# Fitting a minibinder to a lasso peptide chaperone

A binder for this site had to satisfy two kinds of chemistry at once. The target presented strands, loops and adjoining helices in which hydrophobic side chains lay among charged residues and exposed backbone. Covering the oily patches is generally favorable, but any polar group buried along with them gives up water and needs a replacement partner.

The target was a PqqD family chaperone of lasso peptide biosynthesis from Streptomyces, possibly a single domain of it. The binder was a 92-residue miniprotein. However believable they seem, all structures and binding effects here were computed, not measured.

Target sequence: MSLVLSPGILTTGTGTDMILLDERRGRYWCLNTTATLTLRALLGGATPERAVLILIQRYPEISAQRAEHDVTALLESLCTARLVTQT

Starting binder sequence: NEYVDFLRKVLEARRKNPFKASLIGYENKGDLELTNEDRRKIKEIFASIEKRYNKKLEEAEDDDEKFEKVLEEVLKDLFKELDKLFEEVKKR

A model of the two together, with the target as the first chain:
């Protein structure tokens, strides 16, 4: 799976968080630390499975099952909001 | 107003479950017709915000209360500058 930002999406990092602007729709989105780490991994070419490993390695508090759910849910939300596109 | 509700949702999500991935949106004002110059100005605003707050965010990395205060400042400044630009775009 390859993931890219959709056309018209601008980003800025805010420390460990991220803000996205969808300039076509005039929408702003704030991603917390966990979502930011996940999105950056996926944009960098990681698979969802690899992103899960990155999360649980960084945050031992998160179970593998919960990290898998979070990555899946985040991907679905990003696609539904048209913030990312799979290539 | 809608900005205040958005900020509250962002901060509440961080407090409720800081490890759960969170994506929280704020709807501004519908579709915009941006020129390439407008896009350049937006990128400059983003860069300016990053430069202005990068050190404060880094210093607050291990202090959730301090980080939230800096994040609130970031969002306020960003929304203020972008709202000003978008109002200028709408006047054209």
């Amino acid at each position: 799976m390859s993931l890219v930002l959709s056309p018209g999406i601008l980003t800025t990092g805010t420390g460990t968080d991220m803000i996205l602007l969808d300039e076509r729709r005039g929408r702003y989105w704030c991603l917390n630390t966990t979502a930011t780490l996940t999105l950056r991994a996926l944009l960098g070419g990681a698979t969802p499975e690899r992103a899960v490993l990155i999360l649980i390695q960084r945050y031992p508090e998160i179970s593998a099952q919960r990290a898998e759910h979070d990555v899946t849910a985040l991907l679905e939300s990003l696609c539904t909001a048209r913030l990312v596109t799979q290539t | 107003n809608e900005y205040v509700d958005f900020l509250r949702k962002v901060l509440e999500a961080r407090r409720k479950n800081p490890f759960k991935a969170s994506l929280i949106g704020y709807e501004n004002k519908g579709d915009l017709e941006l020129t390439n110059e407008d896009r350049r100005k937006i990128k400059e605003i983003f860069a300016s915000i990053e430069k202005r707050y990068n050190k404060k965010l880094e210093e607050a990395e291990d202090d959730d209360e301090k980080f939230e205060k800096v994040l609130e400042e970031v969002l306020k400044d960003l929304f203020k500058e972008l709202d000003k630009l978008f109002e200028e775009v709408k006047k054209r």

Each round tested one substitution on the running best, initially the starting design, and was judged against it.

## The binder's strand and helical face

Round 1 put isoleucine in place of Leu23 in the binder's strand, and predicted binding was essentially unchanged. Leucine had nestled among the target's Trp29, Leu31, Ser77, Leu78 and Leu83. Isoleucine gave up Ser77 and Leu83 but reached Leu74, suggesting that this hydrophobic pocket could accept either branching pattern. Leucine stayed.

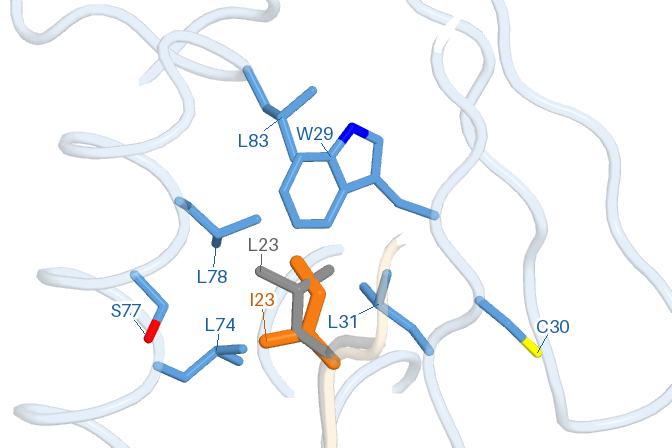
Isoleucine in place of binder Leu23 near target Trp29, Leu31, Leu74 and Leu78, with the old side chain gray, the new one orange and target residues blue. Dashes in these pictures mark polar contacts in a single prediction; the description keeps to bonds found in a majority of the models.

With tryptophan in place of Phe86 in the binder's third helix, round 2 was neither favored nor disfavored by the calculation. The larger ring kept phenylalanine's contacts with target Leu21 and Tyr28, reached Gly26 and hydrogen-bonded to Tyr28. However, binder Glu27 stopped packing against target Arg27, and binder Asn28 traded a backbone-to-backbone bond with target Gly26 for a side-chain one. Gains and losses may have cancelled, and phenylalanine remained.

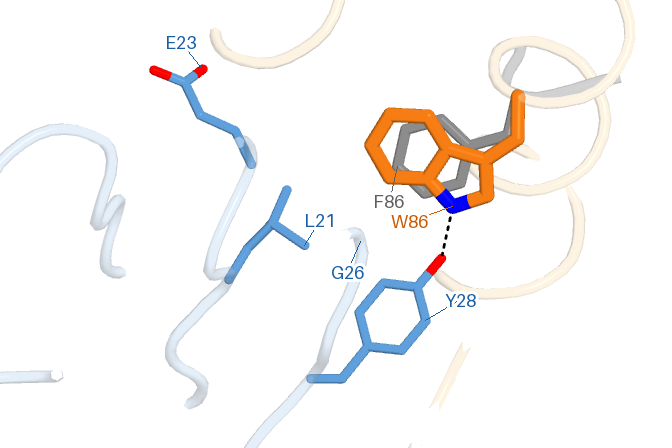
Tryptophan in place of binder Phe86, with target Leu21, Gly26 and Tyr28.

Round 3, isoleucine in place of Phe46 in the binder's second helix, left predicted binding about the same. Phenylalanine had covered target Leu10, Thr11, Thr12 and Leu21. Isoleucine touched only Leu10 and Thr12, and binder Ile42 also lost target Leu21. A smaller hydrophobic group apparently sufficed, but it was not adopted.

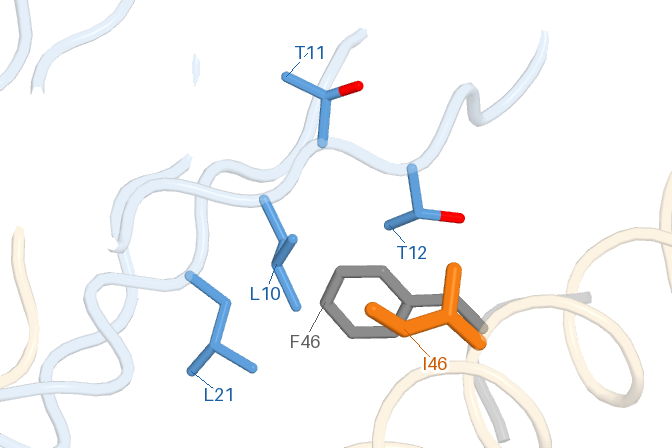
Isoleucine in place of binder Phe46, with target Leu10, Thr11, Thr12 and Leu21.

## The target's turns near Asp17 and Glu23

In round 4, tyrosine in place of Phe67 in the binder's third helix was predicted to boost binding. Phenylalanine had simply rested against target Asp17. Tyrosine preserved that contact and hydrogen-bonded to the backbone of target Thr14, Thr16 and Asp17, as well as to the Thr16 and Asp17 side chains. The added hydroxyl probably supplied a partner that this polar turn had lacked.

Elsewhere, binder Val74 met target Thr14, and the backbone of binder Ala21 bonded to target Asp70. This design became the running best.

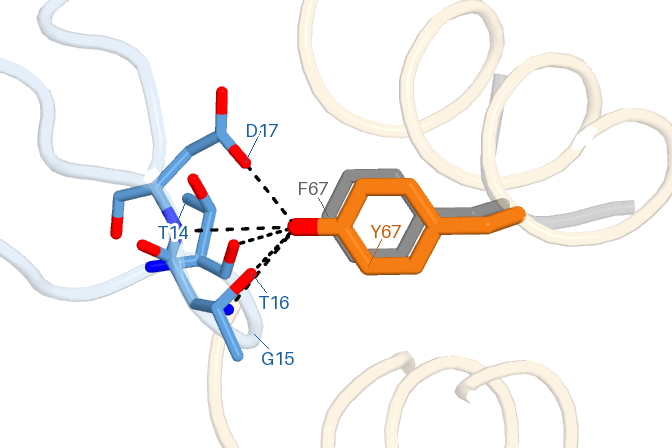
Tyrosine in place of binder Phe67, with target Thr14, Gly15, Thr16 and Asp17.

Valine in place of Leu34, in a binder loop, was expected to enhance affinity in round 5. Both side chains lay against target Glu23, so the contacts did not explain the gain. A shorter side chain may simply have fitted the space better. Valine was carried forward alongside Tyr67.

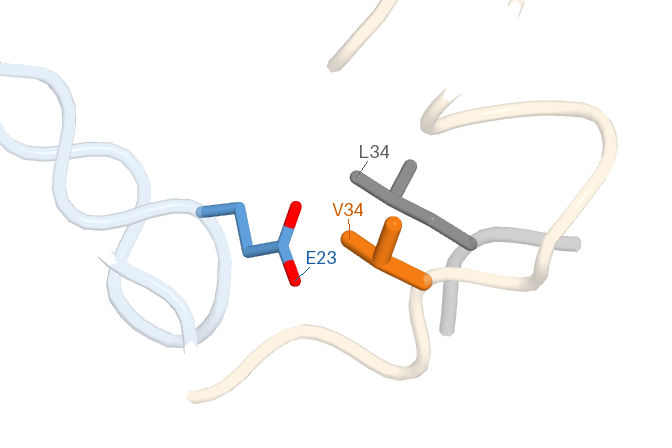
Valine in place of binder Leu34, beside target Glu23.

Round 6 tried tyrosine in place of the binder's new Val34, which was expected to make a far weaker binder. The ring still touched target Glu23, but binder Leu82 and Phe86 both lost target Leu21, and Phe86 also lost target Gly26. The extra bulk may have nudged the end of the third helix away from the target. Valine was retained.

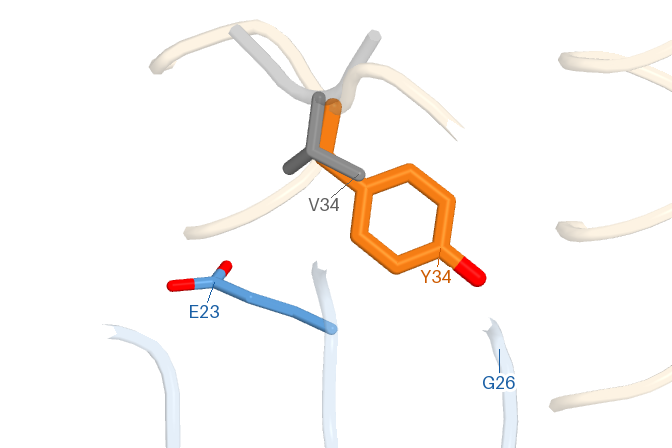
Tyrosine in place of binder Val34, with target Glu23 and Gly26.

## The loops flanking the binder's strand

Round 7 placed tyrosine at the binder's loop position 19, in place of Phe19, with no appreciable change in predicted binding. Either ring lay against target Tyr59, Glu61 and Ile62 while the backbone bonded to target Thr34. The hydroxyl added a hydrogen bond to Glu61, but such a bond may earn little if water can serve the glutamate equally well. Phenylalanine was kept.

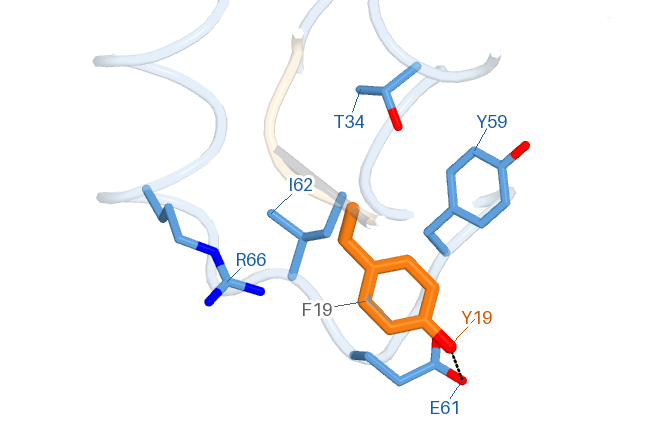
Tyrosine in place of binder Phe19, with target Thr34, Tyr59, Glu61 and Ile62.

Arginine went in place of the binder's loop residue Tyr26 in round 8, and predicted binding was improved. Like tyrosine, it paired backbones with target Tyr28 and leaned on that residue, but it also added a side-chain hydrogen bond to it. Arginine's long stem and polar tip plausibly suited a partner that offered both a ring and a hydroxyl.

The surroundings shifted too: binder Phe6 gained target Tyr28 as binder Phe86 lost it, binder Phe79 reached target Cys30, and binder Leu71 reached target Asp17. The new bond therefore need not have been the whole explanation. Arg26 joined Tyr67 and Val34 in the running best.

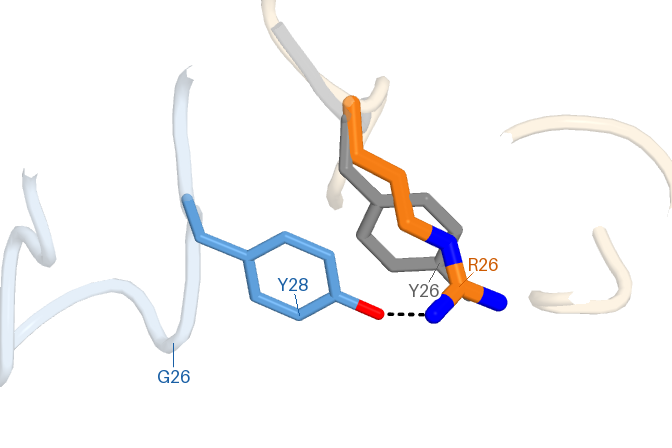
Arginine in place of binder Tyr26, with target Gly26 and Tyr28.

## Around the target's turns and Tyr28

Round 9 revisited tyrosine in place of binder Val34, now with Arg26 present, and it was predicted to diminish binding. Contact with target Glu23 persisted, binder Phe86 regained target Tyr28, and binder Glu61 lost target Thr16. These shifts differed from those of round 6, so no single lost contact explained both results. A preference for a compact side chain was the simplest reading of leucine, valine and tyrosine together, and valine stayed.

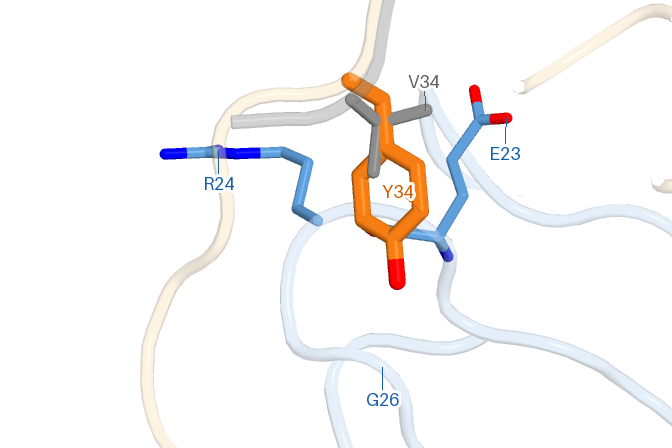
Tyrosine in place of binder Val34, with target Glu23, Arg24 and Gly26.

Phenylalanine in place of Leu57, in the binder's second helix, left expected affinity much as it was in round 10. Both residues covered target Thr14 and Gly15, which probably offered little extra surface for a ring. Binder Glu61 again lost target Thr16, a hint that this contact mattered little. The running best kept leucine.

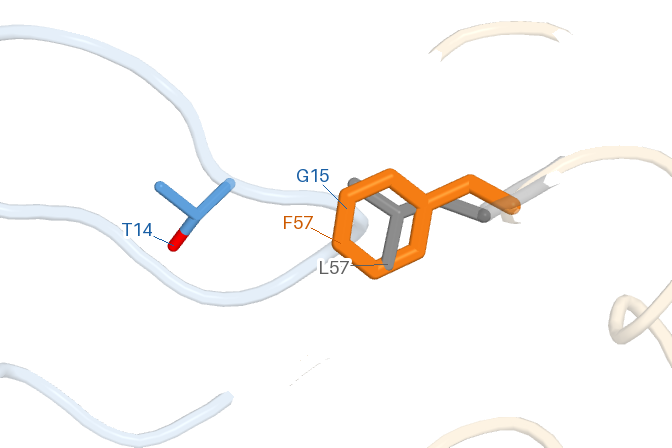
Phenylalanine in place of binder Leu57, with target Thr14 and Gly15.

For round 11, arginine in place of the binder's loop residue Asn28 made no real difference to predicted binding. Asparagine had by then touched only target Arg27. Arginine also packed against target Gly26 and bonded to its backbone, while binder Glu61 left target Thr16. Immobilizing a flexible side chain near another positive charge may have offset the gain, and the substitution was dropped.

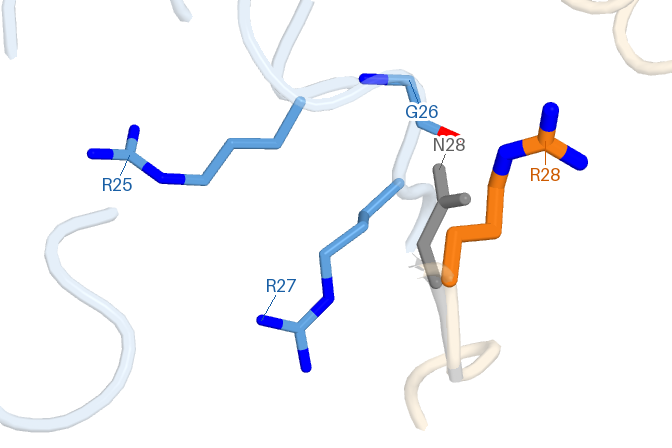
Arginine in place of binder Asn28, with target Arg25, Gly26 and Arg27.

Round 12 introduced methionine in place of Leu82 in the binder's third helix and was disfavored by the calculation. Methionine held leucine's contact with target Tyr28 and extended to Leu21. Yet binder Phe6 lost its packing on target Tyr28, binder Arg26 lost its side-chain bond to it, and binder Leu71 left target Asp17. The longer chain seemed to unsettle its neighbors, so leucine remained.

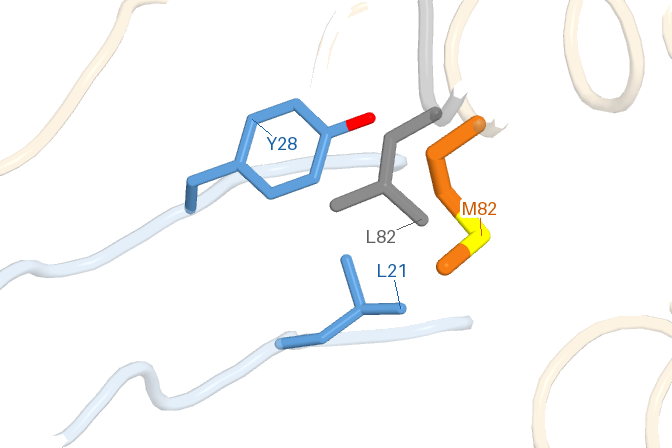
Methionine in place of binder Leu82, with target Leu21 and Tyr28.

With asparagine in place of Asp31 in a binder loop, predicted binding was effectively unchanged in round 13. Aspartate's salt bridge to target Arg25 disappeared, and asparagine only grazed Arg24 and Arg25. The ion pair was probably worth little, as is common where water competes for both charges. Aspartate stayed.

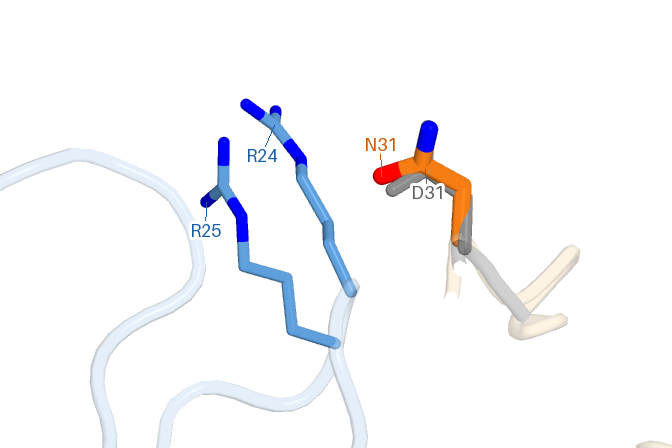
Asparagine in place of binder Asp31, with target Arg24 and Arg25.

## The target's stretch from Thr14 to Ala35

Round 14 put phenylalanine back in place of binder Tyr67, and predicted binding was greatly reduced. The ring still met target Asp17, but the hydrogen bonds to the turn vanished. Farther away, binder Phe6 lost target Tyr28 and Cys30, and binder Arg26 lost its side-chain bond to Tyr28, although binder Phe86 regained that residue. Mirroring round 4, this suggested that the hydroxyl helped seat the wider interface. Tyrosine was retained.

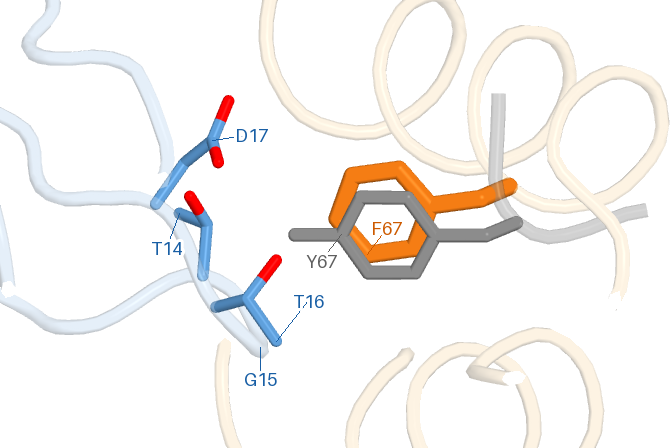
Phenylalanine in place of binder Tyr67, with target Thr14, Gly15, Thr16 and Asp17.

Tryptophan in place of Phe6, in the binder's first helix, was expected to reduce affinity in round 15. It added target Trp29 to the existing contacts with Tyr28 and Cys30. Meanwhile, binder Phe79 lost target Cys30 and binder Arg26 lost its side-chain bond to target Tyr28. The larger ring may have crowded an already occupied patch, and it was not kept.

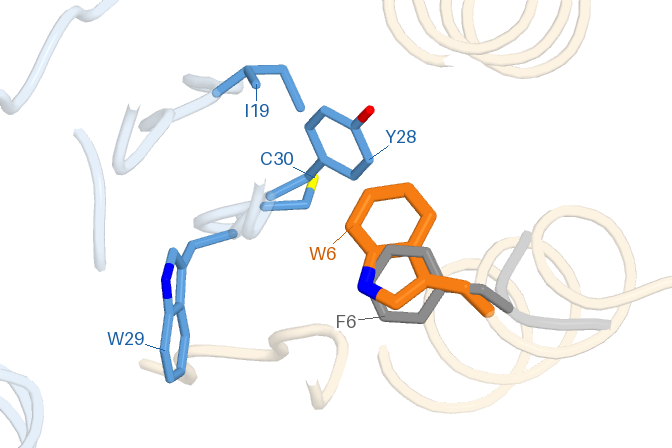
Tryptophan in place of binder Phe6, with target Tyr28, Trp29 and Cys30.

In round 16, lysine in place of Ser22, just before the binder's strand, gave a design expected to be a weaker binder. Lysine preserved serine's packing and backbone bonds with target Asn32. Binder Lys20 gained a backbone bond to target Thr34, while binder Ala21 lost its own to target Asp70. This exchange did not clearly explain the decline, though a long charged chain may have shifted the loop. Serine remained.

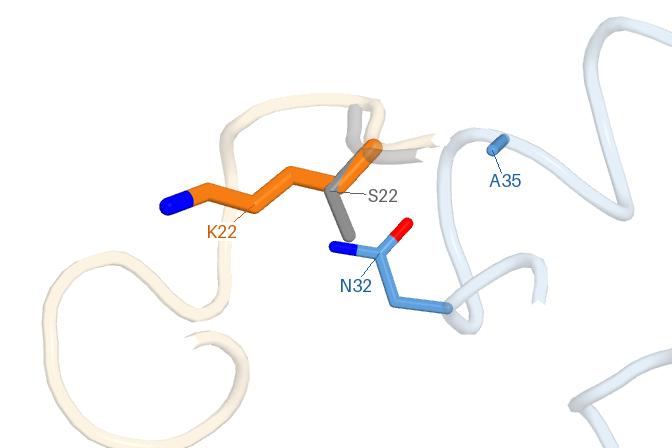
Lysine in place of binder Ser22, with target Asn32 and Ala35.

Round 17 tested asparagine in place of binder Tyr67, which was predicted to diminish binding. Tyrosine's hydrogen bonds and packing were gone, and asparagine made no lasting contact with the target. Binder Arg14 bonded to target Thr16 as binder Glu61 left it, and binder Leu32 touched target Gly26. Since phenylalanine lacked the polar tip and asparagine the length, the position appeared to need both. Tyrosine stayed.

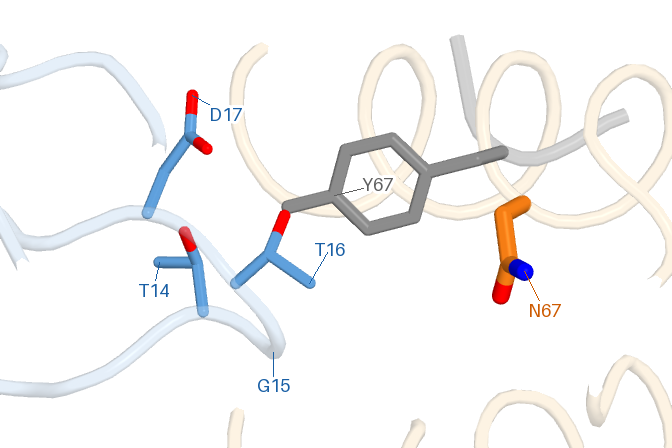
Asparagine in place of binder Tyr67, with target Thr14, Gly15, Thr16 and Asp17.

Tyrosine in place of the binder's loop residue Ala21 was disfavored by the calculation in round 18. Alanine had sat against target Thr34, Ala35 and Asp70, its backbone bonded to Thr34 and Asp70. Tyrosine reached target Ala73 and Leu74 but gave up Thr34 and those bonds. Binder Phe19 also lost its backbone bond to target Thr34, and binder Leu23 exchanged target Leu83 for Leu74. The ring probably pushed the loop out of position, and alanine was kept.

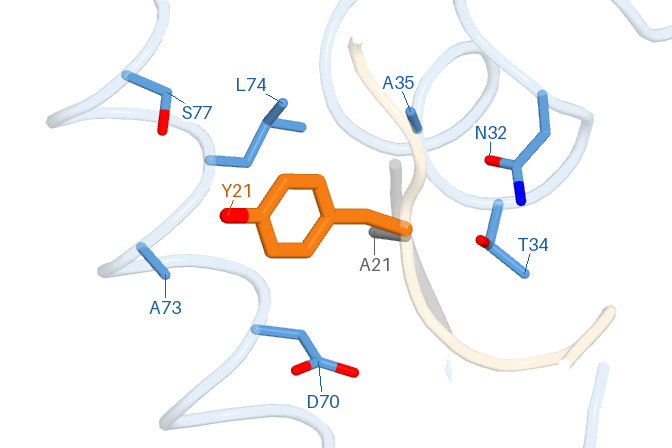
Tyrosine in place of binder Ala21, with target Thr34, Ala35, Asp70, Ala73 and Leu74.

## What the target asked of a binder

The best design overall came from round 8 and carried arginine in place of Tyr26, valine in place of Leu34 and tyrosine in place of Phe67. Its predicted binding was greatly improved over the start, and its interface was modelled with confidence.

Final binder sequence: NEYVDFLRKVLEARRKNPFKASLIGRENKGDLEVTNEDRRKIKEIFASIEKRYNKKLEEAEDDDEKYEKVLEEVLKDLFKELDKLFEEVKKR

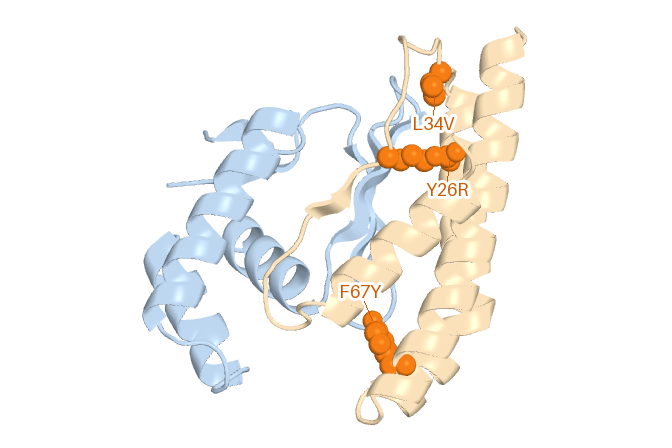
The whole final complex, with the target pale blue, the binder pale orange and side chains that differ from the start as orange spheres.

The predictions favored a binder whose positions 22, 24 and 26 paired backbones with target Asn32, Cys30 and Tyr28. Hydrophobic side chains surrounded this pairing: binder Leu23 filled the pocket by target Trp29 and Leu78, Phe46 covered target Leu10 and Thr12, and Phe6, Phe79 and Leu82 gathered around target Tyr28 and Cys30. Binder positions 19, 23, 46, 57 and 86 each tolerated a related side chain.

The clearest polar preference was for tyrosine at binder position 67, long enough to bring a hydroxyl to the target's Thr14–Asp17 turn. Arginine was favored at binder position 26, against target Tyr28, and compact valine at position 34, beside target Glu23.

The calculations argued against large side chains at binder positions 21, 22 and 34, tryptophan at 6 and methionine at 82. Extra hydrogen bonds from positions 19, 28 and 86 brought no predicted benefit. Above all, the predictions discouraged buying new contacts at the expense of those that neighboring residues already made.